Engineer: The target is a winged helix-turn-helix transcriptional regulator from Haloarculaceae.

Target sequence: MSVKQSSISSEWSYENIISLFRKSDEPVLTAPEVADVFGVSTQAANYRLKNLIDRGELKRKQVGGAAVVYWIPRT

Starting antibody Fv, numbered sequentially along each chain: VH: EVQLQQSGVELVRAGSSVKMSCKASGYTFTDSTINWVKQRPGQGLEWIGYNNLDVGEIAYNEKFKGKTTLTVDKSSSTAYMQLRSLTSEDSAVYFCARTYPLGEVFGMDYWGQGTTLTVSS VL: DIQMTQIPSSLSASLGDRVSISCRASQDVKGLLNWYQQKPDGTIKLLIYFADKLHSGVPSRFSGSGSGTDYSLTISNLEQEDIATYFCQQLKSDPFTFGGGTKLEIK

Predicted structure:
């Protein structure tokens, strides 16, 4: 997890979630990582991440049992 | 119409286990999360845990770890909760409730009717 | 765990009244707070999500407000069908704790 994630705005919003992906040192993030940055439950993070997927603003890939990674589409 | 139909009244002996069901209809079951909630008379509501079927995540309230196992049968759109090593403290009404991620609503938007569990000595 | 304190625990009111129920969290829940209605037959329905958003099919006489640690549910123009127990729930952190409930009765 990036050290700078704790200094990102904690306001729980779609705009700040996208900003987190753009500013992150890591190419992908997980729902627990998003949840930790914003101080919300993984369930709340899963809710908004799913909506961002449906809007086409993120993509995801399941990489294990419950392990799912998200990222901003390159084009 | 969204429906969660729970299994009927359970009367079981202390020390045994019980497995109750929550059958969903009227929506895409595998996009949802199924929560379980306990209500004892006079103690209000306690969140037990959830099974997020979209991503395959299960979470438990720490109080219920070791007591509770959440499973699902996707082919029958049915969620299950098993309670083990039953005591009188487990006598309660148990609800299932869905969280559905599409649209604007967040939280437990539709609830089952509840399953009443009575644990006898 | 985030403790949720509901006040009052019970409430007696007349038809047509305006009543309010308080829900306090032991820490900031970031507006991740819902209100539920449990009818006398035991059935539970979502009323309000995200502190102030009315769930589909819920009468407009129900409203929610608040932020941070302090939230309220208001029922204006109380009707017979509003006899129920009302619960708040925070969804900010697991365990997703409920308030102790407010039993509303008609006097």
């Amino acid at each position: 997890m990036s050290v700078k994630q704790s200094s990102i705005s904690s306001e729980w919003s779609y705009e700040n979630i996208i900003s987190l992906f753009r500013k992150s040192d890591e190419p992908v993030l997980t729902a627990p990582e998003v949840a930790d940055v914003f101080g919300v439950s993984t369930q709340a993070a899963n809710y908004r991440l799913k909506n961002l997927i449906d809007r086409g603003e993120l993509k995801r890939k399941q990489v294990g049992g419950a392990a799912v990674v998200y990222w901003i589409p390159r084009t | 119409e969204v429906q969660l139909q729970q299994s009927g009244v359970e009367l079981v002996r202390a020390g045994s286990s019980v497995k109750m069901s929550c059958k969903a209809s009227g929506y895409t079951f595998t996009d949802s999360t199924i929560n379980w909630v306990k209500q004892r008379p006079g103690q209000g509501l306690e969140w037990i845990g959830y099974n997020n079927l979209d991503v395959g995540e299960i979470a438990y309230n720490e109080k219920f770890k070791g007591k509770t196992t959440l499973t699902v049968d996707k082919s029958s759109s049915t969620a299950y909760m098993q309670l083990r090593s039953l005591t009188s403290e487990d006598s309660a009404v148990y609800f299932c409730a869905r969280t559905y991620p599409l649209g604007e609503v967040f939280g437990m938007d539709y609830w089952g009717q509840g399953t009443t569990l009575t644990v006898s000595s | 765990d985030i403790q949720m304190t509901q006040i009052p625990s019970s409430l007696s009111a007349s038809l047509g009244d305006r009543v309010s129920i308080s829900c306090r969290a032991s820490q900031d829940v970031k507006g991740l707070l819902n209100w539920y209605q449990q009818k006398p037959d035991g059935t539970i329905k979502l009323l309000i999500y995200f502190a102030d958003k009315l769930h589909s099919g819920v009468p407009s006489r129900f409203s929610g407000s608040g932020s941070g640690t302090d939230y309220s549910l208001t029922i204006s123009n109380l009707e017979q069908e509003d006899i129920a127990t009302y619960f708040c729930q925070q969804l900010k952190s697991d365990p997703f704790t409920f308030g102790g409930g407010t039993k509303l009765e008609i006097k």

Analyst: Every structure and outcome here reflects a computed prediction of the interface, and none is a laboratory measurement.

Engineer: What does VH N52K, in CDR-H2, do?

Analyst: The design is predicted to bind worse. VH Asn52 sits lightly against target Asn46, and a long, charged lysine may not fit there. That is only an inference, since the mutant cannot be placed reliably on the target.

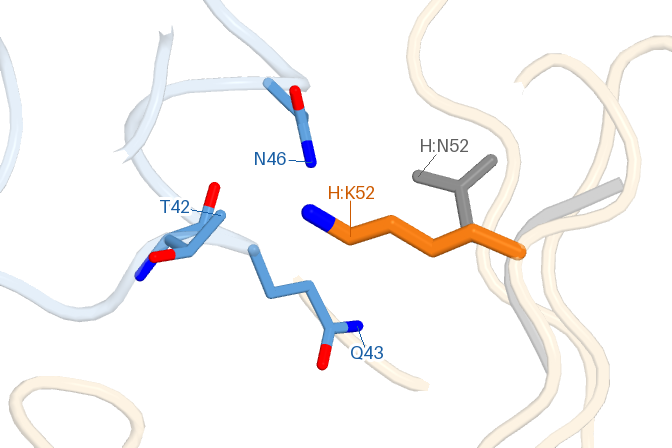
VH N52K laid onto the earlier design's pose, with the old side chain gray, the new one orange, and target Thr42, Gln43 and Asn46 blue. Here and below, any dashes link polar atoms that lie close in one sampled model; the discussion ignores those that don't recur across predictions.

Engineer: And VH Y50F, in the same loop?

Analyst: Predicted binding is weaker. VH Tyr50 rests against target Gln43, and phenylalanine keeps the ring but drops the hydroxyl. That polar group seems to matter, though the mutant's pose is too uncertain to show why.

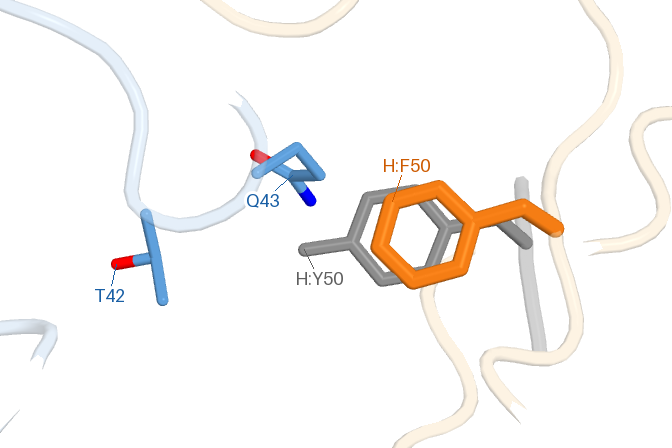
VH Y50F with target Thr42 and Gln43.

Engineer: How does VH T99V, in CDR-H3, fare?

Analyst: Predicted binding is about the same, so the baseline stays. VH Thr99 hydrogen-bonds to target Gln43, while valine, similar in shape but without a hydroxyl, only grazes it. That bond appears dispensable.

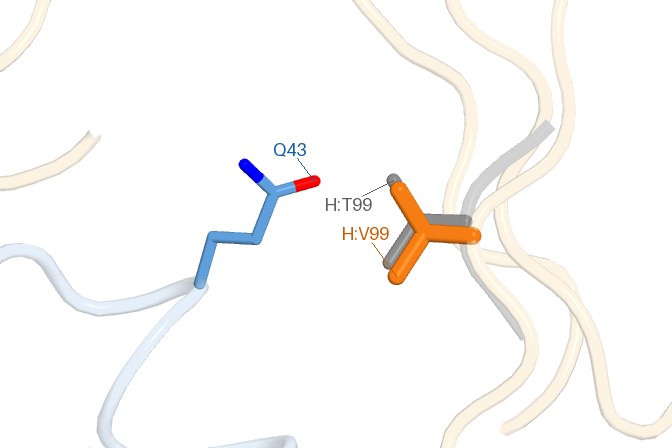
VH T99V with target Gln43.

Engineer: What about VH V105I, further along CDR-H3?

Analyst: This design is predicted to bind better and becomes the baseline. VH Val105 hardly reaches target Tyr47, whereas isoleucine makes a backbone hydrogen bond to it. The larger side chain may help by settling the loop against that target helix. The gain comes despite a lost salt bridge between VH Asp54 and target Lys50.

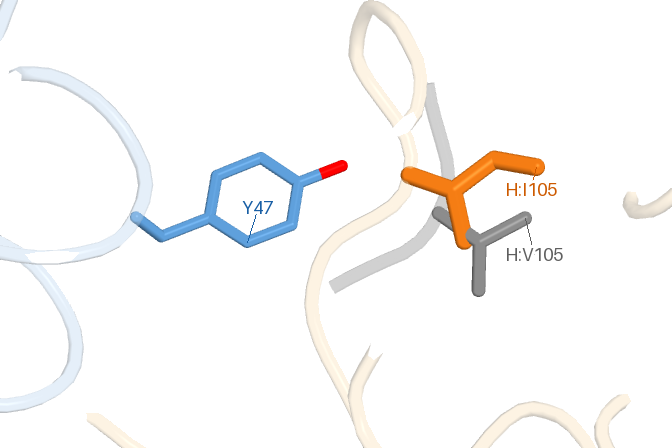
VH V105I with target Tyr47.

Engineer: What happens with VH V55N, in CDR-H2?

Analyst: Predicted binding is far weaker. VH Val55 makes a hydrophobic contact with Val68 on a target strand, and with asparagine no dependable pose emerges. A polar amide is a poor partner for valine, and this baseline may rely on that contact.

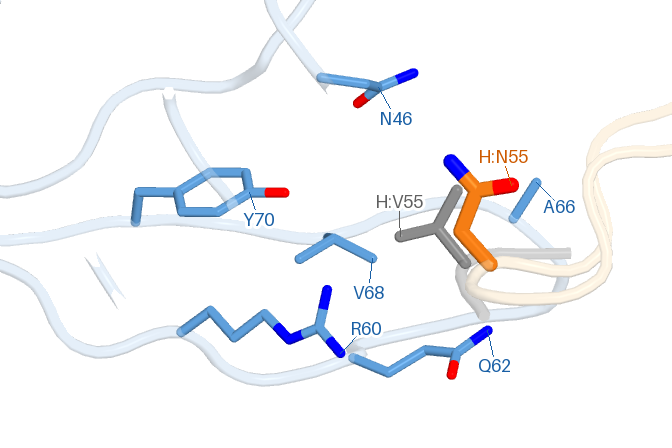
VH V55N with target residues including Arg60, Gln62 and Val68.

Engineer: And VL F96Y, in CDR-L3?

Analyst: It is predicted to bind worse. VL Phe96 lies against target Ser41 and Gln43. Tyrosine keeps both contacts and adds a hydrogen bond to that serine, so the contacts alone do not explain the loss. Possibly the bond fails to repay the cost of taking a hydroxyl out of water.

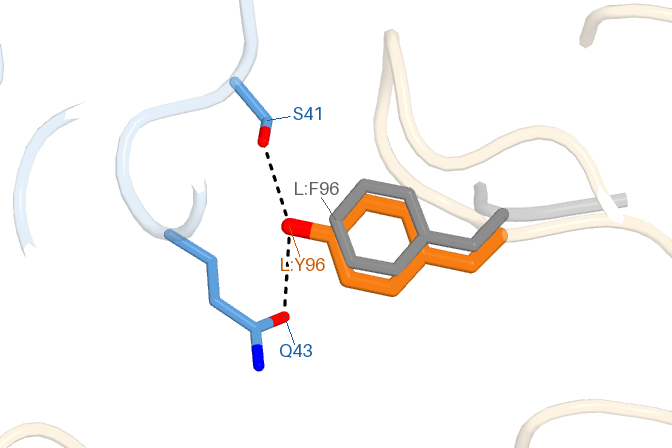
VL F96Y with target Ser41 and Gln43.

Engineer: What comes of VH G56T, in CDR-H2?

Analyst: Predicted binding weakens. VH Gly56 brushes target Ala66, and threonine adds only faint contacts with target Gln62 and Gly65. Glycine permits backbone angles that a branched residue resists, which may matter in this loop.

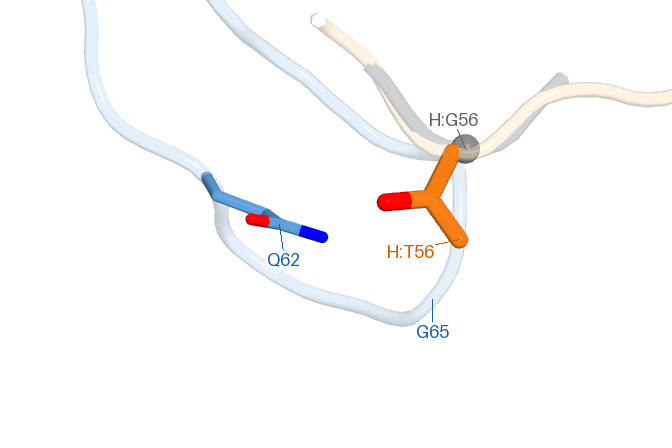
VH G56T with target Gln62 and Gly65.

Engineer: How about VH E104D, in CDR-H3?

Analyst: Predicted binding is stronger, and the mutation joins VH V105I in the baseline. VH Glu104 only skims target Tyr47, while aspartate forms a salt bridge with target Arg48. The charge is unchanged, so the shorter side chain probably positions it better. Meanwhile, VH Pro101 loses its packing against target Tyr47.

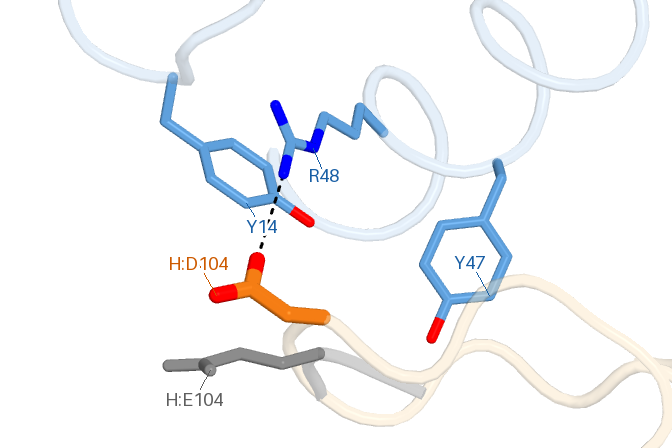
VH E104D with target Tyr14, Tyr47 and Arg48.

Engineer: What does VH P101L do in that loop?

Analyst: The design is predicted to bind better, so the mutation is carried forward. VH Pro101 leans on target Lys50. Leucine keeps that contact, lies against target Tyr47 and makes a backbone hydrogen bond to target Asn51. Its neighbor VH Leu102 also settles against target Lys50, Asn51 and Asp54.

In exchange, VH Thr99 loses packing against target Tyr47, and backbone hydrogen bonds disappear from VH Leu102 to target Tyr47 and from VH Gly103 to target Tyr14. Replacing a rigid proline with a larger aliphatic residue plausibly lets the loop refit along the helix.

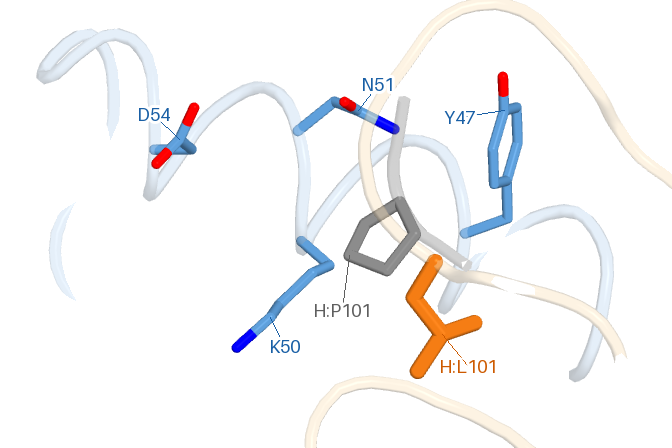
VH P101L with target Tyr47, Lys50, Asn51 and Asp54.

Engineer: What does VH V55N do on this baseline?

Analyst: Predicted binding is essentially unchanged, and valine stays. Both residues make a backbone hydrogen bond to target Gln62. Asparagine gives up the contact with target Val68, while VL Phe50 gains one with target Tyr47. The same mutation is very costly on the earlier baseline, so the altered CDR-H3 may make the interface less dependent on this spot.

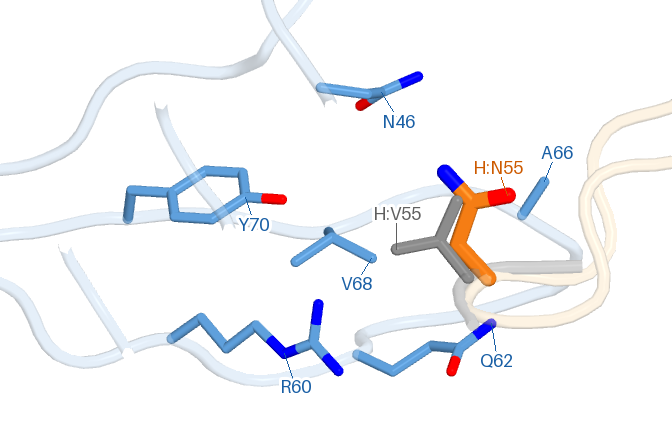
VH V55N with target residues including Gln62, Val68 and Tyr70.

Engineer: And VH N52S, in CDR-H2?

Analyst: That design is predicted to bind far worse. VH Asn52 has only a slight contact with target Asn46, and serine holds no consistent contact with the target. So small a change hardly explains so large a loss, unless asparagine also supports the loop's shape.

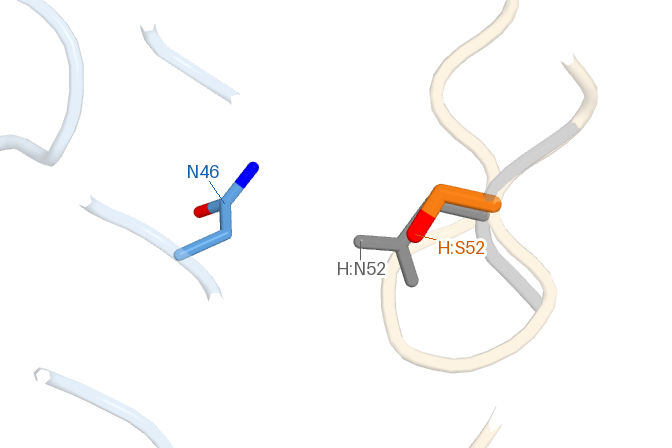
VH N52S with target Asn46.

Engineer: How does VH T99N, in CDR-H3, compare?

Analyst: It is predicted to bind about as well as the baseline, which keeps threonine. VH Thr99 now only grazes target Gln43, and asparagine does likewise. Together with the valine result, this suggests some tolerance for modestly sized side chains.

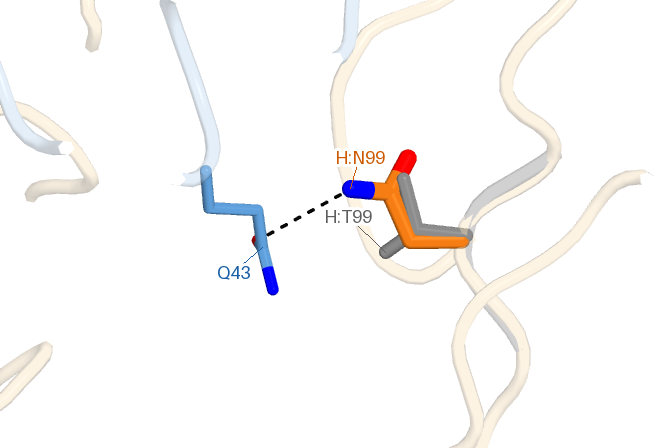
VH T99N with target Gln43.

Engineer: What about VH N52D?

Analyst: Predicted binding holds about level, and the baseline stands. Aspartate brushes target Asn46 just as asparagine does. Since lysine and serine both do worse, the position seems to favor the size and shape that asparagine and aspartate share.

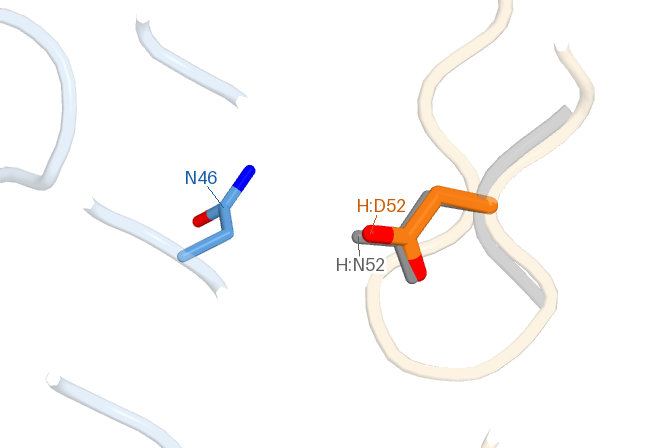
VH N52D with target Asn46.

Engineer: What is the effect of VH I105R, in CDR-H3?

Analyst: Predicted binding is weaker. The backbone hydrogen bond to target Tyr47 survives, and VL Phe50 gains contact with the same ring, so the contacts give no clear cause. Isoleucine outdoes both valine and arginine, which suggests a preference for a fairly bulky, uncharged side chain.

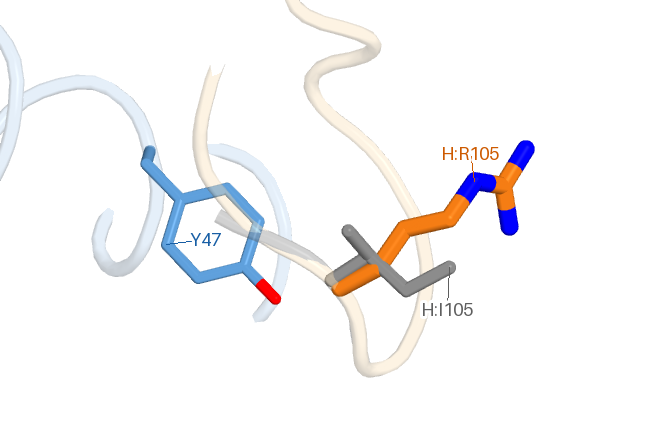
VH I105R with target Tyr47.

Engineer: And VH L101Y?

Analyst: The design is predicted to bind much worse. Tyrosine retains leucine's contacts with target Tyr47, Lys50 and Asn51 and also reaches target Asn46. However, VH Leu102 loses its packing against target Asn51, as does VL Leu32 against target Trp12. The large ring may shift how the whole Fv sits.

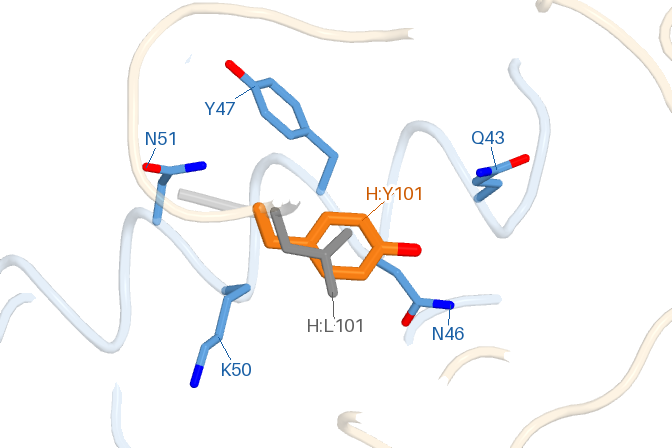
VH L101Y with target Gln43, Asn46, Tyr47, Lys50 and Asn51.

Engineer: How does VH F106V, also in CDR-H3, turn out?

Analyst: Predicted binding is far weaker. VH Phe106 spans Gln43, Ala44 and Tyr47 on the target helix, while valine reaches only the tyrosine. A short, branched side chain apparently cannot cover the surface that the ring does.

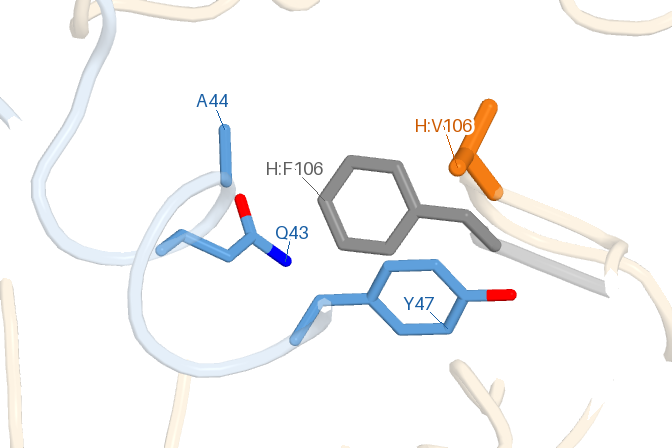
VH F106V with target Gln43, Ala44 and Tyr47.

Engineer: What about VH Y100R, in the same loop?

Analyst: It is predicted to bind worse. Neither residue has more than a marginal contact with target Tyr47. That tyrosine loses its packing with VH Leu101, though it gains some with VL Phe50. VH Tyr100 may therefore act indirectly, by holding its neighbor in place.

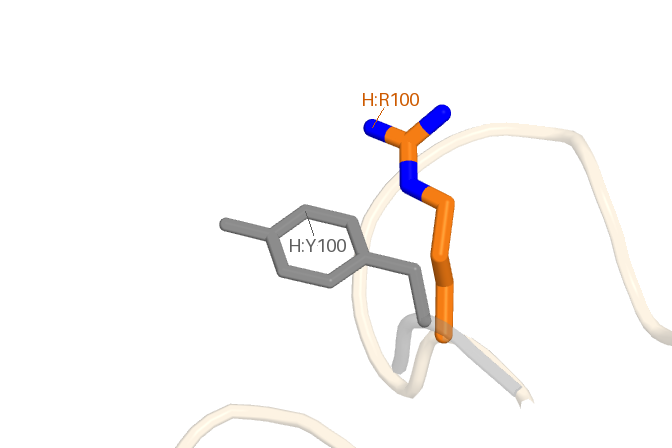
VH Y100R, with no target residue close enough to be drawn.

Engineer: Which design is best overall?

Analyst: The one carrying VH V105I, E104D and P101L. It is predicted to bind far better than the starting Fv, and its interface is modelled with confidence.

Final sequences: VH: EVQLQQSGVELVRAGSSVKMSCKASGYTFTDSTINWVKQRPGQGLEWIGYNNLDVGEIAYNEKFKGKTTLTVDKSSSTAYMQLRSLTSEDSAVYFCARTYLLGDIFGMDYWGQGTTLTVSS VL: DIQMTQIPSSLSASLGDRVSISCRASQDVKGLLNWYQQKPDGTIKLLIYFADKLHSGVPSRFSGSGSGTDYSLTISNLEQEDIATYFCQQLKSDPFTFGGGTKLEIK

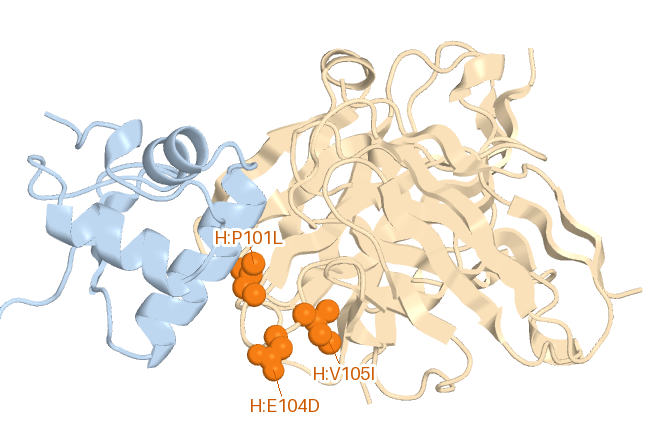
The whole final complex, with the target pale blue, the binder pale orange and the side chains that differ from the start as orange spheres.

Engineer: What does this target want from a binder?

Analyst: The predictions favor a CDR-H3 fitted closely along the target helix from Gln43 to Asp54. That means an aromatic ring at VH Phe106 and aliphatic bulk at VH Leu101, Leu102 and Ile105, with backbone hydrogen bonds to target Tyr47 and Asn51. The shorter acid is favored at VH position 104, although its salt bridge to target Arg48 is not among the final design's contacts.

Around that core, acidic side chains meet the target's positive charges: VH Asp31 pairs with target Lys50, and VH Asp54 with target Lys50 and Arg60. VH Glu57 hydrogen-bonds to target Asn46, while VH Thr33, VH Tyr50 and VL Phe96 gather around target Gln43. VL Leu32 covers target Trp12 and Val40, and the backbones of VL Leu91 and Lys92 bond to target Ser41. Most of these roles rest on the modelled structure alone, with no mutation to test them.

The predictions also favor keeping VH Tyr50, Gly56 and Tyr100, with asparagine or aspartate at VH position 52. Valine is the safer choice at VH position 55, where tolerance depends on the rest of the design, and VH position 99 allows some variation. They disfavor tyrosine at VH position 101, a small residue in place of VH Phe106, a hydroxyl on VL Phe96, and long positive side chains at VH positions 52, 100 and 105.